The target is a cupin domain-containing protein from Gammaproteobacteria. Its binding site spans strands and loops, mixing hydrophobic side chains with charges of both signs.

Target sequence: MCSPPSRDLPAATSPHRETLLRSGCAWNGSLYLGYPLGQPQLTVQRLSLAAHERLDWQVHPMPSALYVLKGELRLETRDGAQSTRVLEGEAAGCLMNIIHRLIAGAEPVEALLFHAGVEGMPVGLGERGEMPDA

Starting antibody Fv: VH: EVQLVESGGGLVQPGGSLRLSCAASGFTSRLIAMNWVRQAPGKGLEWVGQIIVILTVVTTHYAESVKGRFTISRDDSKNSLYLQMNSLKTEDTAVYYCARETVLSMEIDYWGQGTTVTVSS VL: DIVMTQTPLSLSVTPGQPASISCKSSQSLAYGDGYMYVNWVLQKPGQSPQRLIYETSNRASGVPDRFSGSGSGTDFTLKISRVEAEDVGVYYCMQARFGITFGQGTKLEIK

The two are predicted to dock like this:
Amino acid sequence: MCSPPSRDLPAATSPHRETLLRSGCAWNGSLYLGYPLGQPQLTVQRLSLAAHERLDWQVHPMPSALYVLKGELRLETRDGAQSTRVLEGEAAGCLMNIIHRLIAGAEPVEALLFHAGVEGMPVGLGERGEMPDA
Amino acid sequence: EVQLVESGGGLVQPGGSLRLSCAASGFTSRLIAMNWVRQAPGKGLEWVGQIIVILTVVTTHYAESVKGRFTISRDDSKNSLYLQMNSLKTEDTAVYYCARETVLSMEIDYWGQGTTVTVSS
Amino acid sequence: DIVMTQTPLSLSVTPGQPASISCKSSQSLAYGDGYMYVNWVLQKPGQSPQRLIYETSNRASGVPDRFSGSGSGTDFTLKISRVEAEDVGVYYCMQARFGITFGQGTKLEIK
Repeated sequence: MCSPPSRDLPAATSPHRETLLRSGCAWNGSLYLGYPLGQPQLTVQRLSLAAHERLDWQVHPMPSALYVLKGELRLETRDGAQSTRVLEGEAAGCLMNIIHRLIAGAEPVEALLFHAGVEGMPVGLGERGEMPDA
Repeated sequence: EVQLVESGGGLVQPGGSLRLSCAASGFTSRLIAMNWVRQAPGKGLEWVGQIIVILTVVTTHYAESVKGRFTISRDDSKNSLYLQMNSLKTEDTAVYYCARETVLSMEIDYWGQGTTVTVSS
Repeated sequence: DIVMTQTPLSLSVTPGQPASISCKSSQSLAYGDGYMYVNWVLQKPGQSPQRLIYETSNRASGVPDRFSGSGSGTDFTLKISRVEAEDVGVYYCMQARFGITFGQGTKLEIK
């Protein structure tokens, strides 16, 4: 059974580590069934969105995570039945093999995306195939 | 250019089975959303079912009127889509289209020419 | 299941005159950002269906600008500013948010 990550963390002291995400499931509770097989290829992307801008419908075929540096994101599934917000300073497990989109709130968003993929596997898929890797 | 070509239609008795094929060409994608849509003689369009393929992960959905009787499958090696129709009824008589769905605009952007299925005694 | 209801089901129009087709959904198709993904499909006599309007108001490639789509929430409209002989056929509204559902179709004929 997959539980949502905790959000109440203590104030930092130096040196310090703070766990922002430890989860076997995505933000909607769906279970990650495994890492893809192959030569590991990690990807970290910096996402910048203007206010109300969206990163349109896509699918990640591997376990992924995000962290919001500034602003806030709304995440939602294709039919809109499941949605959540990820606030500034928070991390979330991304959906794996589930069509979804990301929408910036009233302020511009800066976020980091991390994908635990393999060589030859695109980090995102859309209607035209693979998402640009920029 | 994108082309979708249906085949396998014909005359069949009630209770019988038939397998339709949809040969796809002119596009390559590891995210595919494909649909079967039918049109009974003189009637409107009716959605039958959908297959979504994400690399090797396959998901299917069906209209209530065909659930349990129809199965959609795909042959990755042939870039082909199939509709297996079992326990056919006279109300299944229709032209059957395969159609490609786009994720970003939530529409059908390409239609095949259709194949005719007639279910009668 | 969501129902898409079209009116009228049949429309006879003098060439050069406007035409309007209504489509009503049984529940709202608007997302939280206000975006809606309602489509219009045209089936000309003896032909397969073809895309006409997507995302409520965007014309598909090759569609003349006399066609326009609009709507909000549950009420959607396709307008043809000046009907031409080539516009004959059956027009369907369609949604794909909650499975795929078509309206009943509106047959457009030239008077």

Numbering is sequential along each chain. Binder residues are marked VH or VL, and all others belong to the target. Every structure and effect here is computed, not measured. Each variant is compared with the baseline, the best design so far.

## VL Y31N

The VL Y31N variant makes a far weaker predicted interaction than the baseline and is dropped. VL Tyr31, in CDR-L1, lies against target Trp57 and hydrogen-bonds to the Arg78 backbone. The variant cannot be placed reliably, but asparagine is probably too small to replace the ring.

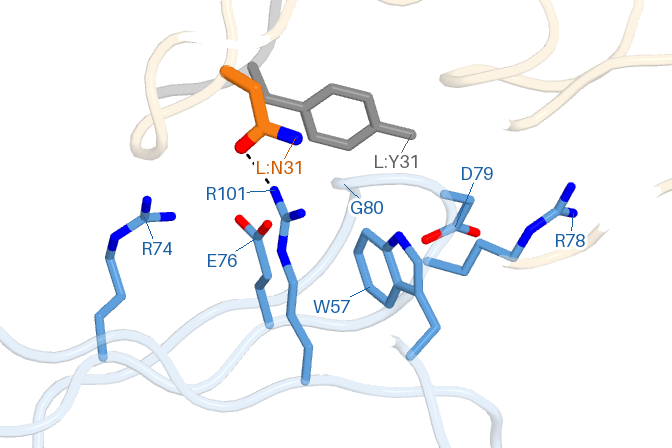
VL Y31N, with the old side chain gray, the new one orange, and target residues including Trp57 and Arg78 blue. Throughout, dashed lines are the polar contacts of just the one model drawn; the text follows the consensus of the predictions, so the two can differ.

## VH T102R + VL R97S

With VH T102R + VL R97S introduced, predicted affinity falls sharply, so the baseline stays. VH Thr102 in CDR-H3 only grazes Arg78 and Glu127, while VL Arg97 in CDR-L3 hydrogen-bonds to the Asp79 backbone. The new binding geometry is uncertain, and the two effects cannot be separated.

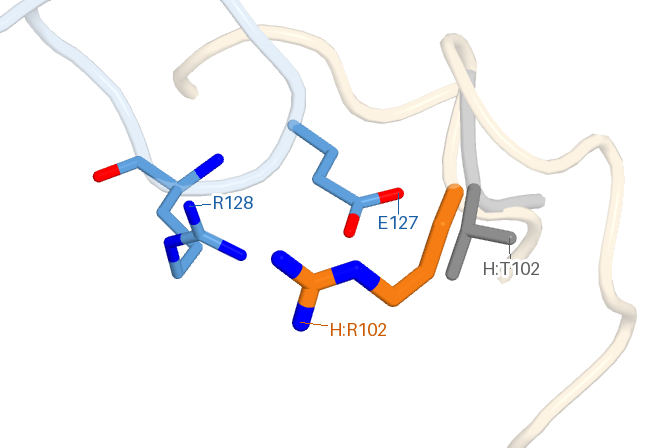
VH T102R, laid onto the earlier design's pose, near target Glu127 and Arg128.

## VH L104I + VL F98G

VH L104I + VL F98G is computed to be favorable, and both mutations carry forward. In CDR-H3, VH Ile104 keeps the leucine's packing with Asp56 and Glu127 and its backbone hydrogen bond to Glu127, but trades Trp57 for Arg128. In CDR-L3, VL Phe98 only brushes Asp79, and glycine makes no lasting contact.

Nearby, the VH Val103 backbone gains a hydrogen bond to Arg78, and VL Arg97 gains one to the Gly80 backbone. The loops may settle better, though neither mutation can be credited alone.

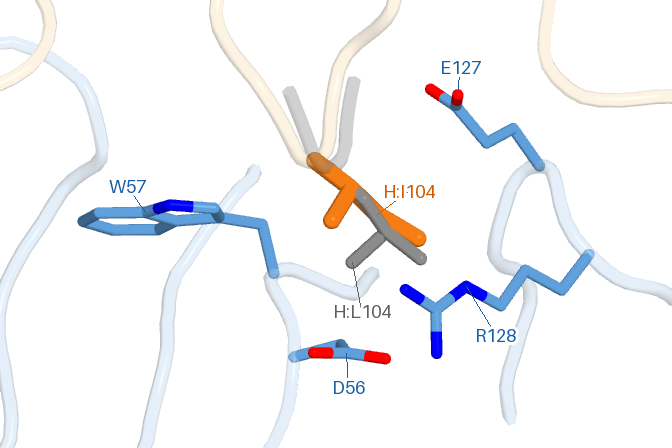
VH L104I beside target Asp56, Trp57, Glu127 and Arg128.

## VH I54Q

On this prediction, VH I54Q would weaken binding, and it is not kept. VH Ile54 in CDR-H2 rests against Val59 and Asn97. Glutamine retains Val59 and hydrogen-bonds to the Asn97 backbone, while VH Ser29 gains a bond to the Gly126 backbone. These bonds apparently do not repay the lost nonpolar packing.

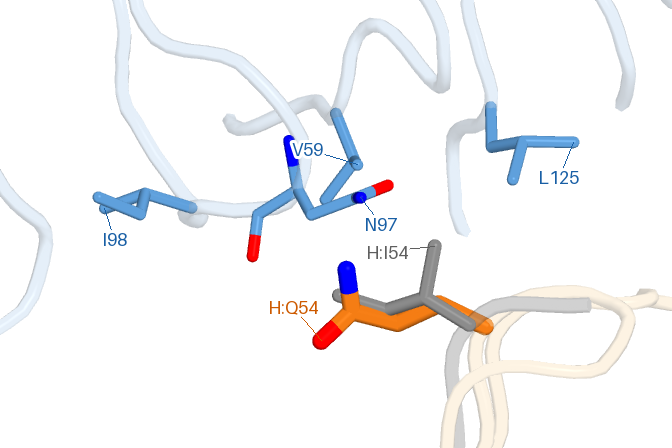
VH I54Q beside target Val59 and Asn97.

## VH T102K

After VH T102K, modelled affinity is lower, so threonine stays. In this baseline, VH Thr102 touches Glu127 and hydrogen-bonds through its backbone to Arg78. Lysine keeps the Glu127 contact without forming a salt bridge, and the backbone bond disappears. The branched threonine may hold CDR-H3 in a more suitable shape.

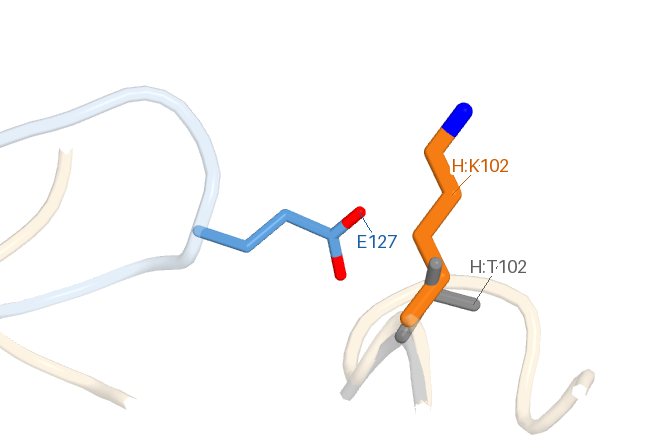
VH T102K beside target Glu127.

## VH L31I + VH V103Y

The VH L31I + VH V103Y variant is predicted to bind far more weakly than the baseline and is set aside. VH Leu31 in CDR-H1 nestles against Val59, Leu125 and Gly126. VH Val103 contacts Ile99, and its backbone bonds to Arg78 and Glu127. No dependable complex emerges for the variant. Tyrosine may crowd the site or isoleucine may fit poorly, but neither is tested alone.

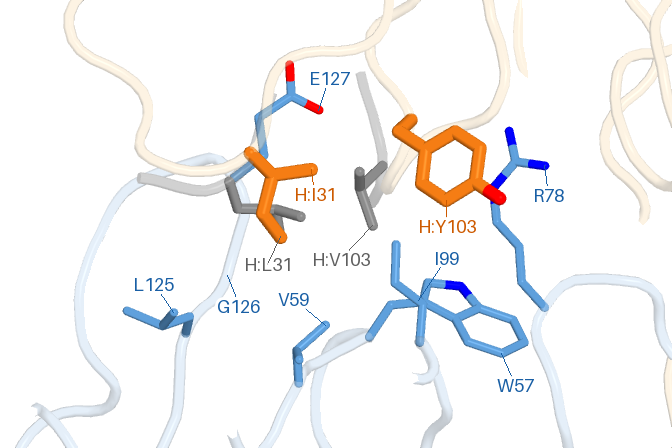
VH L31I + VH V103Y near target Val59, Arg78, Ile99 and Leu125.

## VH I104E

The VH I104E variant loses predicted strength against the baseline, so isoleucine remains. Glutamate still touches Asp56 and Glu127 and forms a salt bridge with Arg128. However, it brings negative charge close to Asp56 and loses the backbone bond to Glu127, which together probably outweigh the bridge.

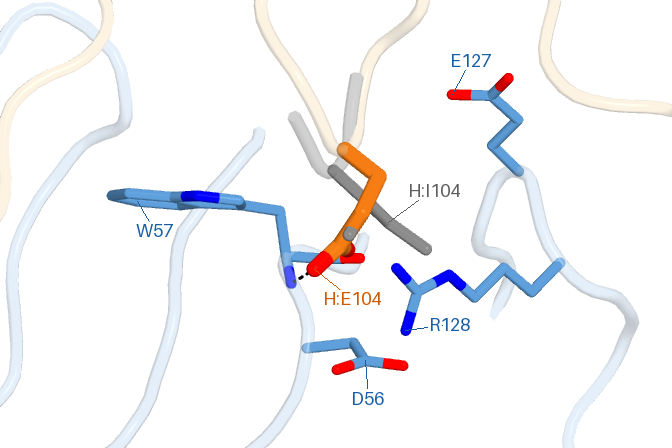
VH I104E among target Asp56, Glu127 and Arg128.

## VL R97E

With VL R97E introduced, computed affinity drops steeply, and the mutation is discarded. VL Arg97 lies against Asp79 and hydrogen-bonds to the Asp79 and Gly80 backbones. The variant's contacts are uncertain, but glutamate cannot donate such bonds from its side chain and would likely be repelled by Asp79.

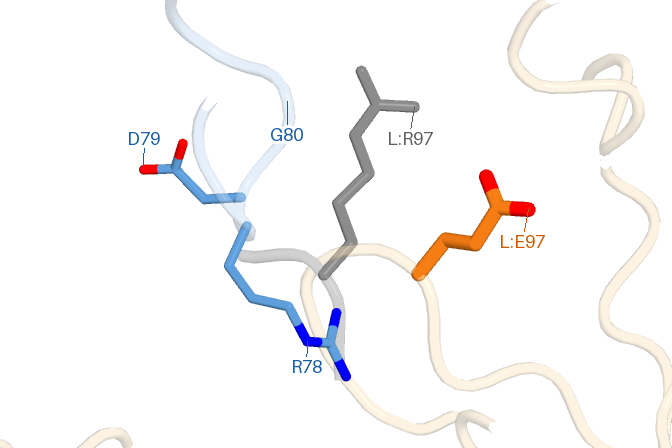
VL R97E beside target Arg78, Asp79 and Gly80.

## VH S29I + VH R30T

VH S29I + VH R30T is predicted to be strongly unfavorable, and neither mutation is kept. In CDR-H1, VH Ser29 has no persistent target contact, whereas VH Arg30 touches Pro122 and forms a salt bridge with Glu130. The variant has no reliable placement. Loss of the bridge is a plausible cause, though the pair does not isolate it.

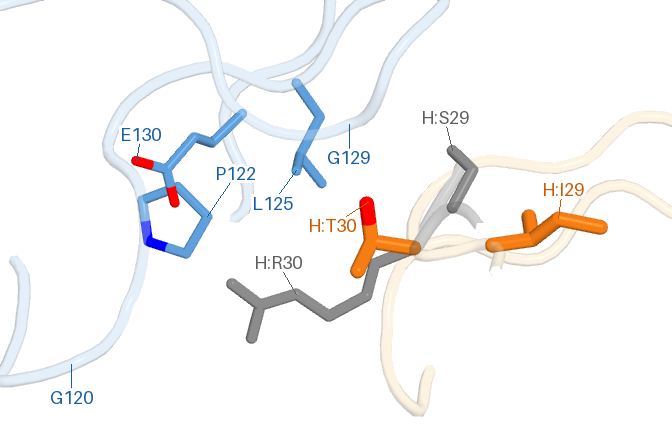
VH S29I + VH R30T near target Pro122 and Glu130.

## VH R30L

On this prediction, VH R30L would make binding much weaker, so arginine stays. Leucine meets Leu125 in place of the Pro122 contact and Glu130 salt bridge. VH Leu31 also loses Val59, and VH Thr102 loses its backbone bond to Arg78, suggesting that the arginine helps position more than its own loop.

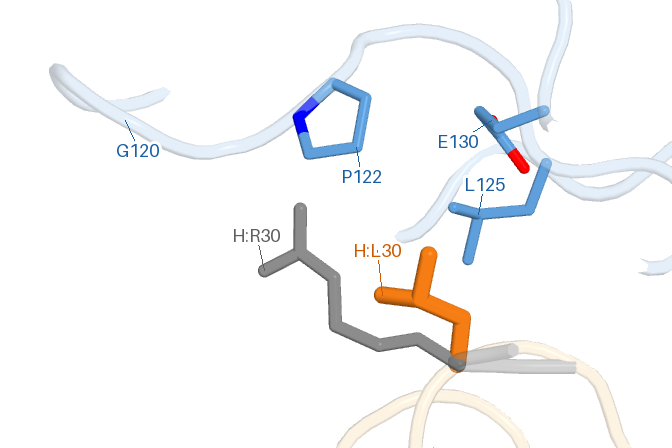
VH R30L near target Pro122, Leu125 and Glu130.

## VH R30V

After VH R30V, expected affinity is far lower, and the baseline stands. The complex cannot be modelled with confidence, but valine has neither the reach nor the charge to pair with Glu130. Every replacement tried for VH Arg30 removes that charge, which points to the salt bridge as important.

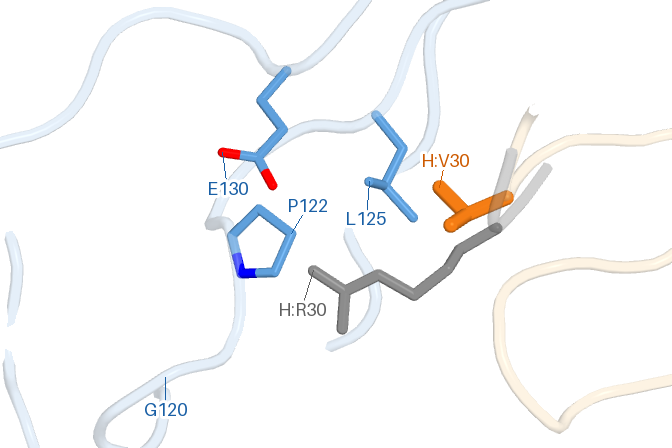
VH R30V near target Pro122 and Glu130.

## VL G32S

The VL G32S variant is a stronger predicted binder and becomes the baseline. VL Gly32 in CDR-L1 scarcely reaches Glu76. Serine hydrogen-bonds to both Arg74 and Glu76 and rests against Arg74. A small polar side chain appears well suited to these charged strand residues.

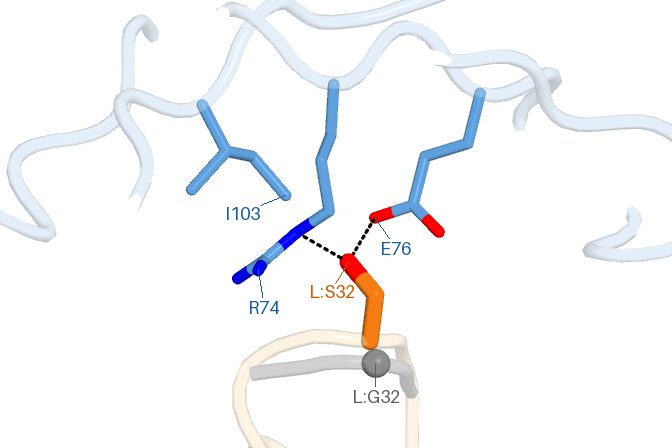
VL G32S beside target Arg74 and Glu76.

## VH A33I

The VH A33I variant gains greatly in predicted strength and is carried forward. VH Ala33 in CDR-H1 makes no sustained contact, while isoleucine reaches target Ile99. The surroundings rearrange: VH Leu31 picks up Ile99, VH Ile52 releases it, and VH Val103 shifts from Ile99 to Trp57. VL Tyr31 also gains contact with Asp79. The larger side chain probably fills a hydrophobic gap and tightens the neighboring packing.

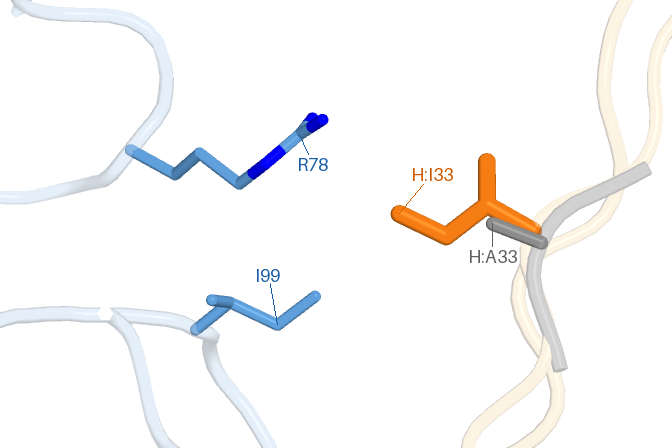
VH A33I near target Arg78 and Ile99.

## VL Y31S

With VL Y31S introduced, modelled affinity falls, so tyrosine is retained. VL Tyr31 now covers Trp57, Arg78, Asp79 and Gly80 and bonds to the Arg78 backbone. Serine instead hydrogen-bonds to Arg101.

VL Asp33 gains packing with Arg101 and escapes the like charge of Glu76, and VL Arg97 bonds to the Arg78 backbone. However, VH Val103 loses Trp57 and VH Ile104 loses its backbone bond to Glu127. The gains seem insufficient to replace the ring's broad contact.

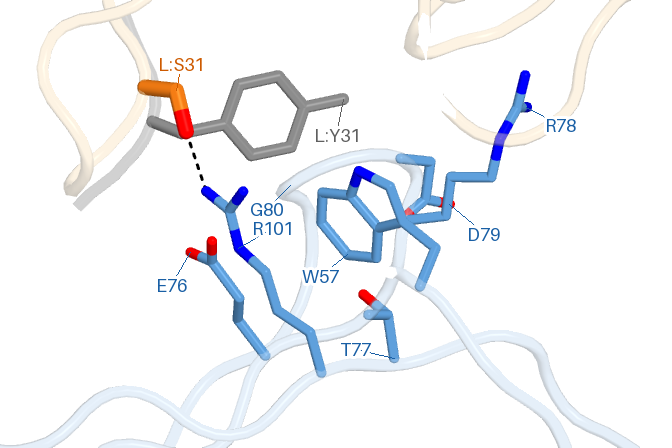
VL Y31S near target Trp57, Arg78, Asp79 and Arg101.

## VL S32M

VL S32M has essentially no predicted effect on binding, and serine stays. VL Ser32 touches Arg74 and hydrogen-bonds to Glu76. Methionine lies along Arg74, Glu76 and Ser83 and bonds to Glu76 through its backbone. The extra packing may be offset by the cost of ordering a flexible side chain.

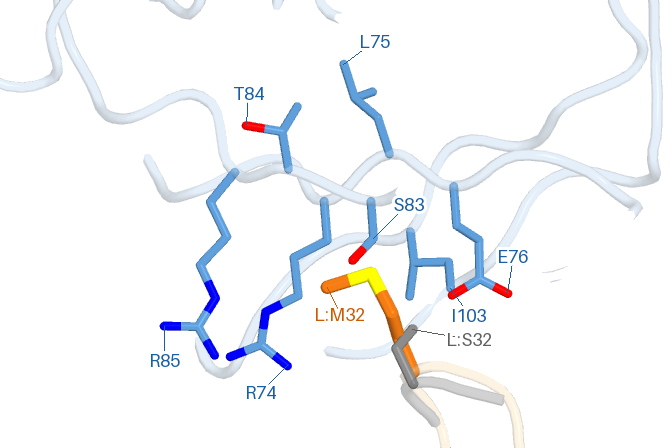
VL S32M near target Arg74, Glu76 and Ser83.

## Overall best design

The best design carries VH A33I + VH L104I + VL G32S + VL F98G. It has a confidently modelled interface and is predicted to bind far better than the start.

Final sequence: VH: EVQLVESGGGLVQPGGSLRLSCAASGFTSRLIIMNWVRQAPGKGLEWVGQIIVILTVVTTHYAESVKGRFTISRDDSKNSLYLQMNSLKTEDTAVYYCARETVISMEIDYWGQGTTVTVSS VL: DIVMTQTPLSLSVTPGQPASISCKSSQSLAYSDGYMYVNWVLQKPGQSPQRLIYETSNRASGVPDRFSGSGSGTDFTLKISRVEAEDVGVYYCMQARGGITFGQGTKLEIK

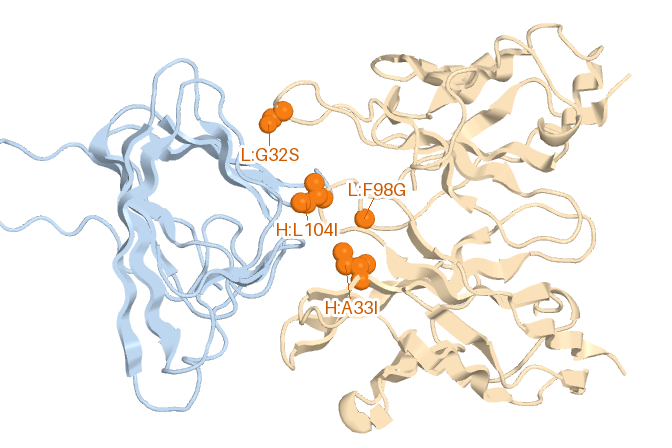
The final complex, with the target pale blue, the binder pale orange and side chains that differ from the start as orange spheres.

## What the target wants

The predictions favor hydrophobic side chains over target Val59, Ile99 and Leu125. Isoleucine suits VH 33 and VH 54, with VH Leu31 and VH Leu55 adding packing. They also favor tyrosine at VL 31, covering Trp57 and the Arg78 to Gly80 loop. In CDR-H3, the branched VH Thr102, VH Val103 and VH Ile104 accompany backbone bonds to Arg78 and Glu127.

Among polar contacts, arginine is preferred at VH 30 for Glu130, and at VL 97 for the Asp79 and Gly80 backbones. VL 32 benefits from a side chain reaching Arg74 and Glu76, with serine and methionine about equal. Salt bridges from VH Glu101 to Arg78, and from VL Asp33 to Arg54 and Arg101, persist but are untested.

The predictions disfavor shrinking VL Tyr31, neutralizing VH Arg30, and placing lysine at VH 102 or glutamine at VH 54. They also argue against glutamate beside a target aspartate, as at VH 104 or VL 97, even where it gains a salt bridge.